# Editing a nanobody against a SpoIIAA-like protein

The nanobody covers a surface of an alphaproteobacterial SpoIIAA-like protein where β-strands lie beside a helical patch, mixing nonpolar side chains with polar and acidic ones. All structures and binding outcomes here come from computation, and none has been measured.

Target sequence: MPITWGVDHDHRIVSATGSGVLTKTDFDGYLDELAAAATLSFGKIFHMDNCRLEMSKEDLVSIGARIRSHEVDQLMGRVAVVAASDELHEQAEKFNAKVLAARPLRVFRDVASAFAWLSDAPIDRAQFVNSRSMAR

Starting nanobody: EVQLVESGGGLVQPGGSLRLSCTASGMGYRILAMGWYRQAPGNQRELAATILSNGRTRYADSVKGRFTISRDKNTVYLQMNSLKPEDTAVYYCHLFVVLPDRLLKSYWGQGTQVTVSS

Predicted complex (target, then binder):
């Protein structure tokens, strides 16, 4: 599986790692798995240092449309991309620019900065406080 | 293997101070956050204070201005001033890390009792 991931339920964060060449099919499969695990609303750290994207403009448009379809029913969690090299950083920024979704996405050089940014996301909690318990 | 060695705590009068410390040992992880959660009898565990690896701190509203968290490498300290009976709880050191396989993990201390009694 070119995308592996795990969940930290205490912080409501998915940590995902891409390896090798990532296609639209790989990303769709990843989203399918997150949806099945009910973690689409969790914050996400996506590690890109060992991968590259191979996606057409049409692929990116399709990915964006899919993300927006989920946003109709829920707030999608923030995505923090970790990309240390300038080349990967630029690739992630181009991905974000072509994927038109409401959920924020930012690119960071290291995991600590990514985590700090995800920790500053109170919007999901405020909306859910109105409709459910805060207890864990 | 990761071990958390806690110290501090005890019995103190209202208005008093205590300092907790916690040292994380072991290799093969990168610290994202260290801090303290607390649990009073009959309540759920709640965050008291945490410090992120970039130095940013977060506090529960109930302790803000009275507690100060700081970190020196793998050791986190919690200075607790102006203690109130409501601060009585077991305080658990919390270590949050990223592992070599990029998974995230929490480690918890055994807990340190803090009792504030009039």
């Amino acid at each position: 599986m070119p995308i592996t991931w795990g969940v930290d339920h205490d912080h409501r964060i998915v940590s995902a790692t891409g390896s090798g060449v990532l296609t639209k099919t790989d990303f769709d499969g990843y989203l399918d798995e997150l949806a099945a695990a009910a973690t689409l609303s969790f914050g996400k750290i996506f590690h890109m240092d060992n991968c590259r994207l191979e996606m057409s403009k049409e692929d990116l448009v399709s990915i964006g449309a899919r993300i927006r379809s989920h946003e109709v029913d829920q707030l999608m969690g923030r995505v923090a991309v970790v990309a240390a090299s300038d080349e990967l950083h630029e690739q992630a920024e181009k991905f974000n620019a072509k994927v038109l979704a409401a959920r924020p996405l930012r690119v960071f050089r290291d995991v600590a900065s990514a985590f700090a940014w995800l920790s500053d996301a109170p919007i999901d909690r405020a909306q859910f406080v109105n409709s459910r318990s805060m207890a864990r | 293997e990761v071990q958390l060695v806690e110290s501090g705590g005890g019995l103190v009068q209202p208005g008093g101070s205590l300092r907790l410390s916690c040292t994380a040992s072991g290799m093969g992880y990168r610290i994202l956050a260290m801090g303290w959660y607390r649990q009073a009898p009959g309540n759920q565990r709640e965050l008291a204070a945490t410090i992120l690896s970039n130095g940013r701190t977060r506090y529960a509203d109930s302790v803000k201005g009275r507690f100060t968290i700081s970190r020196d490498k793998n050791t986190v300290y919690l200075q607790m001033n102006s203690l109130k009976p409501e601060d009585t709880a077991v305080y658990y050191c919390h270590l949050f890390v990223v592992l070599p396989d990029r998974l995230l993990k929490s480690y918890w201390g055994q807990g340190t009792q803090v009792t504030v009694s009039s």

Numbering runs sequentially along each chain and follows no antibody scheme. Edits always refer to the binder.

## Trial 1

Q: What do L32D in CDR1 and R102S and L104N in CDR3 do to the starting design?

A: Predicted affinity falls sharply. Before the edits, binder L32 rests on the target's helical V111, A112 and F115, and L104 on its strand residues I13 and S15. Binder R102 hydrogen-bonds to target S15 and H47. Making both leucines polar may forfeit nonpolar packing, but the variant cannot be placed reliably and no single edit can be blamed.

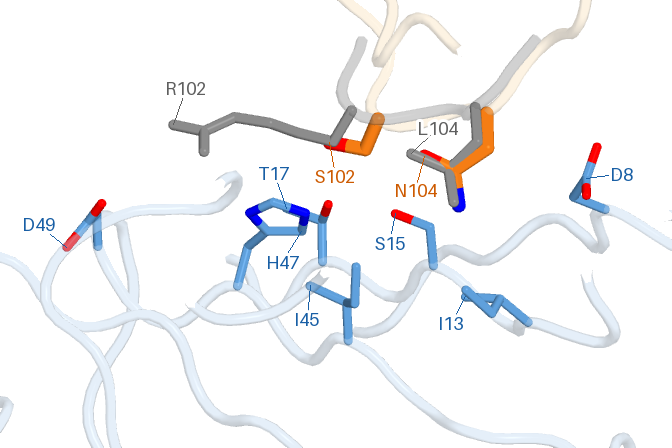
L104N and R102S, overlaid on the earlier pose near target I13, S15 and H47, with old side chains gray, new ones orange and target residues blue. In every panel, a dashed line is a polar contact in that particular model; the description keeps to bonds found in a majority of the models.

## Trial 2

Q: How does the starting design respond to L32V, R58I and F96Y, one edit in each CDR?

A: It comes out far behind in the prediction, with an uncertain binding position. Valine shortens binder L32, and isoleucine cannot reproduce R58's side-chain hydrogen bond to the backbone of target S119. Tyrosine adds a hydroxyl to the ring lying against target D8, H11 and F115. Their separate effects are unresolved.

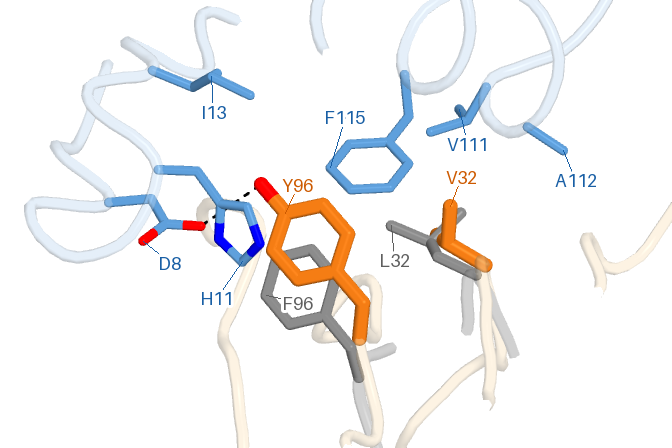
F96Y and L32V beside target D8, H11, V111 and F115.

## Trial 3

Q: What about F96Y alone?

A: Predicted affinity is essentially unchanged, so the starting design stays. Tyrosine keeps the ring's contacts and adds a hydrogen bond to target D8. The pose shifts, and binder R56 bonds to the backbone of target A116. New hydrogen bonds may merely replace bonds to water. The result suggests that trial 2's loss involves its other edits.

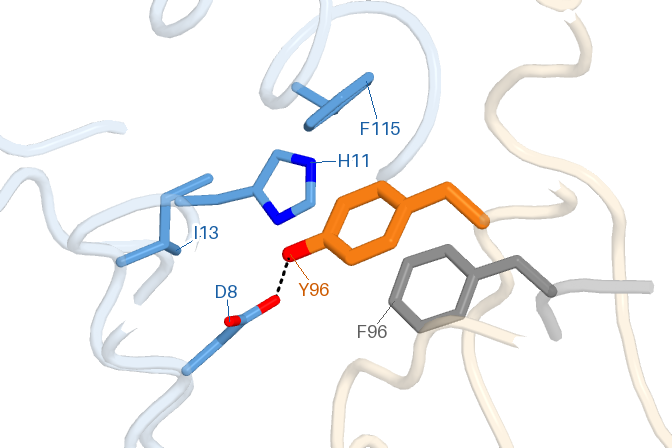
F96Y among target D8, H11 and F115.

## Trial 4

Q: How does L104M compare with the starting design?

A: It is a predicted loss. Leucine sits against target I13 and S15, whereas the methionine variant has no dependable pose. Both residues are nonpolar, so leucine's branched, less flexible shape may be what suits these strands.

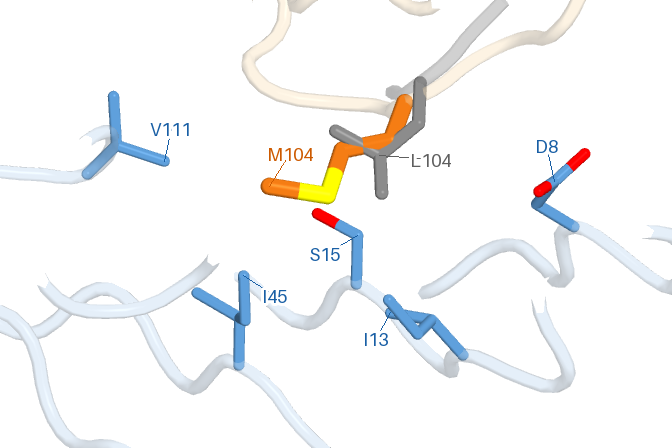
L104M near target I13 and S15.

## Trial 5

Q: What follows from combining L32M, R58L and R102H?

A: The set is predicted to destabilize the complex greatly. It reshapes the side chain on the target's helix and replaces the arginines that reach target S119 and H47 with shorter residues. With the new arrangement uncertain, the loss cannot be divided among them.

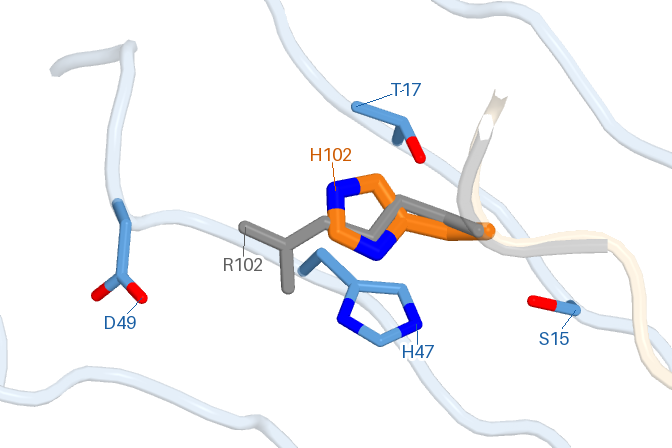
R102H near target S15, H47 and D49.

## Trial 6

Q: What does R58W in CDR2 do by itself?

A: Predicted affinity drops steeply, and no trustworthy pose emerges. Arginine donates a hydrogen bond to the backbone of target S119, next to the acidic D120. A rigid, uncharged tryptophan probably lacks the reach and charge that suit this spot.

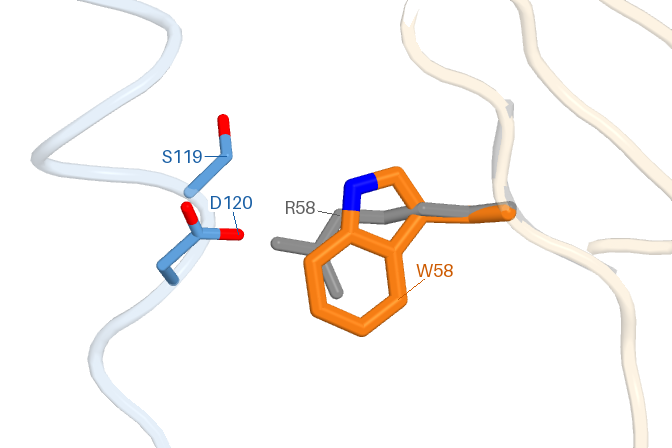
R58W, overlaid on the earlier pose beside target S119 and D120.

## Trial 7

Q: How does the charge reversal R30E in CDR1 fare?

A: It comes out ahead in the prediction and becomes the best design so far. Arginine only grazes target V111, and glutamate just as lightly brushes V111 and A112. These contacts do not explain the gain, though longer-range electrostatics could contribute.

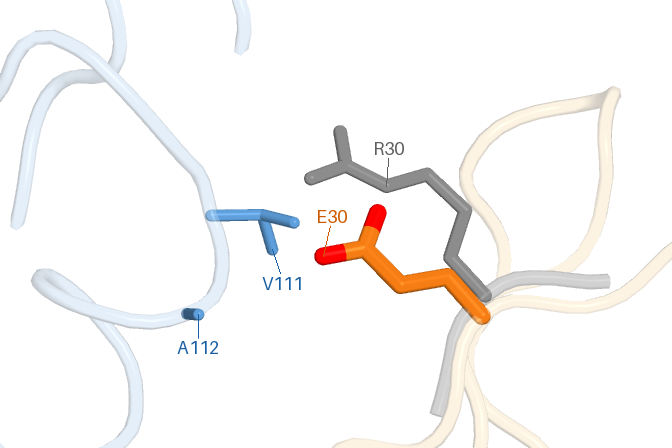
R30E beside target V111 and A112.

## Trial 8

Q: With E30 carried forward, what does L32Y do?

A: The predicted loss is large. Leucine fits against target V111, A112 and F115, but the tyrosine variant cannot be positioned with confidence. Its larger, hydroxyl-tipped ring may crowd this nonpolar patch.

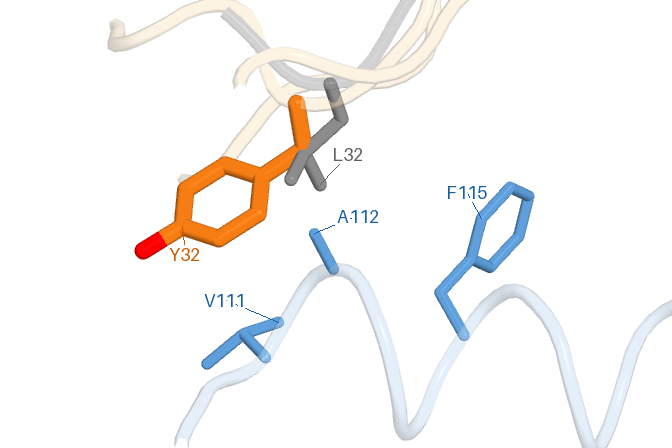
L32Y at target V111, A112 and F115.

## Trial 9

Q: What happens when R102S is the only edit to the best design so far?

A: Predicted affinity falls. Serine keeps both the hydrogen bond from the binder's backbone to target S15 and the contact with H47. It even adds a backbone bond to H47, while binder W108 meets target D10. The contacts do not account for the loss, but removing a positive charge near target D49 might.

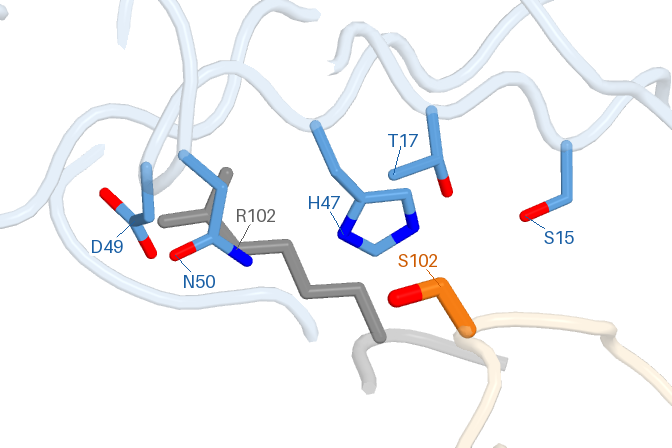
R102S near target S15, H47 and D49.

## Trial 10

Q: And R102K at the same position?

A: Lysine is predicted to stabilize the complex and joins E30 in the best design so far. Like arginine, it lies against target H47 and bonds to S15 through its backbone. Together with the serine result, this suggests that a long, positive side chain suits the site. The contacts do not show why lysine leads arginine.

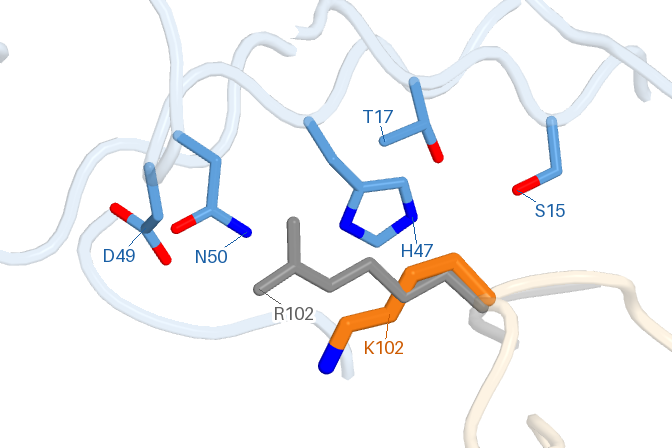
R102K near target S15, H47 and D49.

## Trial 11

Q: How do L32Q, F96R and L104F affect the design carrying E30 and K102?

A: They put it far behind in the prediction and leave its pose unresolved. Glutamine brings polarity to the helical patch, arginine replaces the ring against target H11 and F115, and phenylalanine adds bulk beside target D8, I13 and S15. Any of these could disturb the packing.

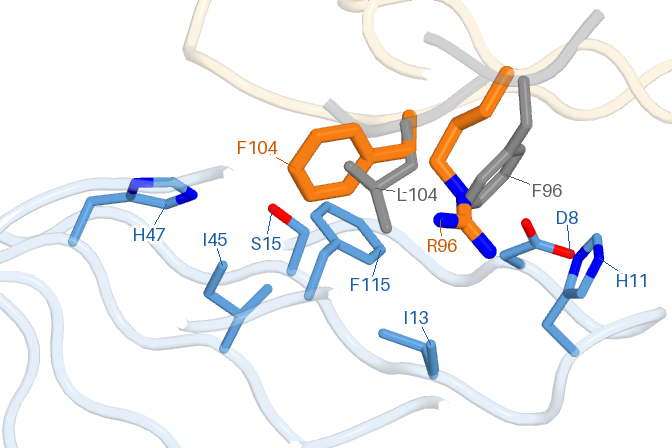
L104F and F96R near target D8, H11, I13 and F115.

## Trial 12

Q: What is the effect of H94A, at the base of CDR3?

A: Predicted affinity falls a long way. Histidine makes only glancing contact with target H11, and alanine has no lasting partner on the target. New contacts elsewhere, from binder K102, S106 and W108 to target H47, D8 and D10 respectively, do not compensate. So slight a lost contact hardly explains the result; histidine may help hold the loop's shape.

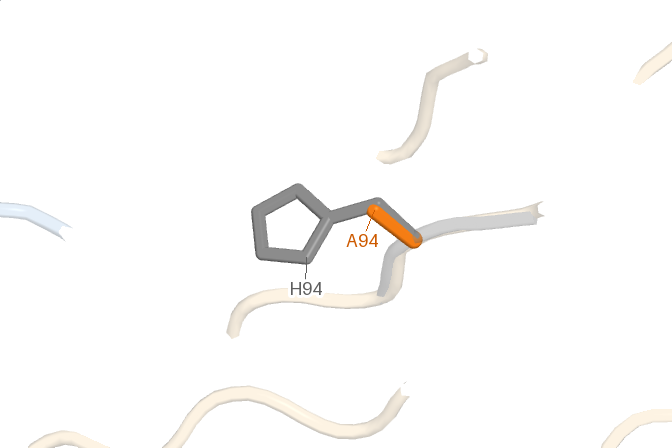
H94A, with the earlier binder overlaid on the new pose and no target residue near enough to draw.

## Trial 13

Q: What do V98L, D101G and K102R achieve together in CDR3?

A: They give a large predicted loss. Leucine presses more fully on target V111, glycine gives up a faint contact with target T17, and arginine forms a salt bridge with target D49. The pose also moves: binder A33 reaches target F115 while L104 leaves target I13. Local additions may cost fit elsewhere, although the cause is not isolated.

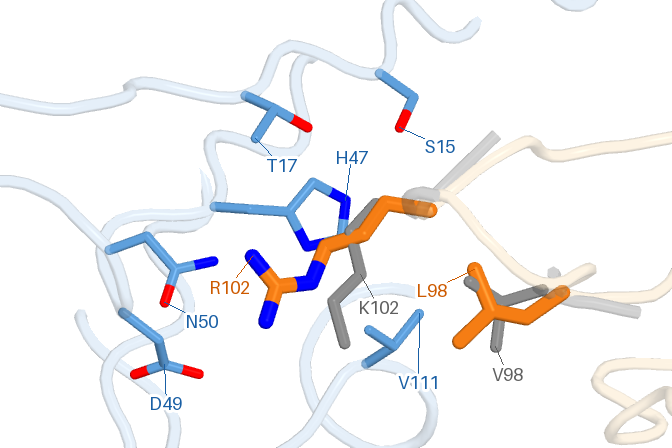
K102R and V98L near target H47, D49 and V111.

## Trial 14

Q: What comes of S53G and Y59R in CDR2 with D101S in CDR3?

A: Predicted affinity rises, and all three enter the best design so far. Binder position 53 still skims target A112, position 59 still has no stable contact, and position 101 loses its light touch on target T17. Binder E30 settles onto target V111, while L32 releases target A112 and L52 releases target F115. Loop shape or charge may matter, but the contacts give no clear explanation and no edit earns individual credit.

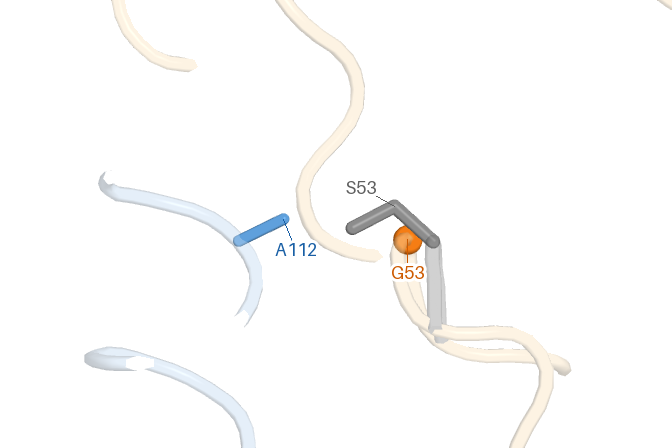
S53G near target A112, with the earlier binder overlaid on the new pose.

## Trial 15

Q: How does that design take L32V, F96Y and K102L?

A: The edits are predicted to destabilize the complex severely. Valine keeps target F115 but loses V111. Tyrosine again bonds to target D8, and leucine adds a backbone bond to target H47 but removes the charge. In the shifted pose, binder A33 and L52 meet target F115 and Y37 bonds to target H11, yet E30 leaves target V111 and L104 leaves target D8 and I13. The lost packing and charge may outweigh the additions.

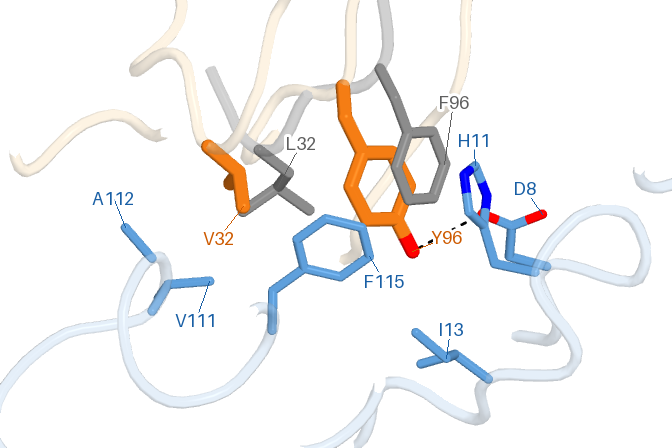
F96Y and L32V beside target D8, H11, V111 and F115.

## What this target wants from a binder

The best design overall comes from trial 14. It carries R30E, S53G, Y59R, D101S and R102K, and is far ahead of the start in predicted affinity, with a confidently modelled interface.

Final nanobody: EVQLVESGGGLVQPGGSLRLSCTASGMGYEILAMGWYRQAPGNQRELAATILGNGRTRRADSVKGRFTISRDKNTVYLQMNSLKPEDTAVYYCHLFVVLPSKLLKSYWGQGTQVTVSS

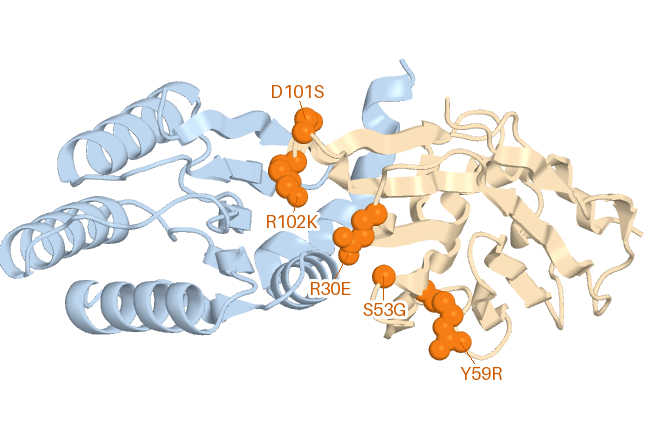
The final complex, with the target pale blue, the binder pale orange and the side chains that differ from the start as orange spheres.

The predictions favor leucine at binder 32 against target V111 and F115, leucine at 104 across target D8, I13 and S15, and phenylalanine or tyrosine at 96 against target D8, H11 and F115. They prefer lysine at 102 beside target H47, glutamate over arginine at 30, and keeping H94.

In the final model, binder R56 and R58 form salt bridges with target D120, and R58 also bonds to the backbone of target S119. Binder Y37, L47, T50, L52 and R58 surround target F128, though only R58 among these is tested by an edit.

The predictions argue against bulky rings at binder 32 or 58, methionine at 104, serine at 102 and alanine at 94. They also caution against judging an edit by an added hydrogen bond or salt bridge, especially when L104 loses its place on the target's strands.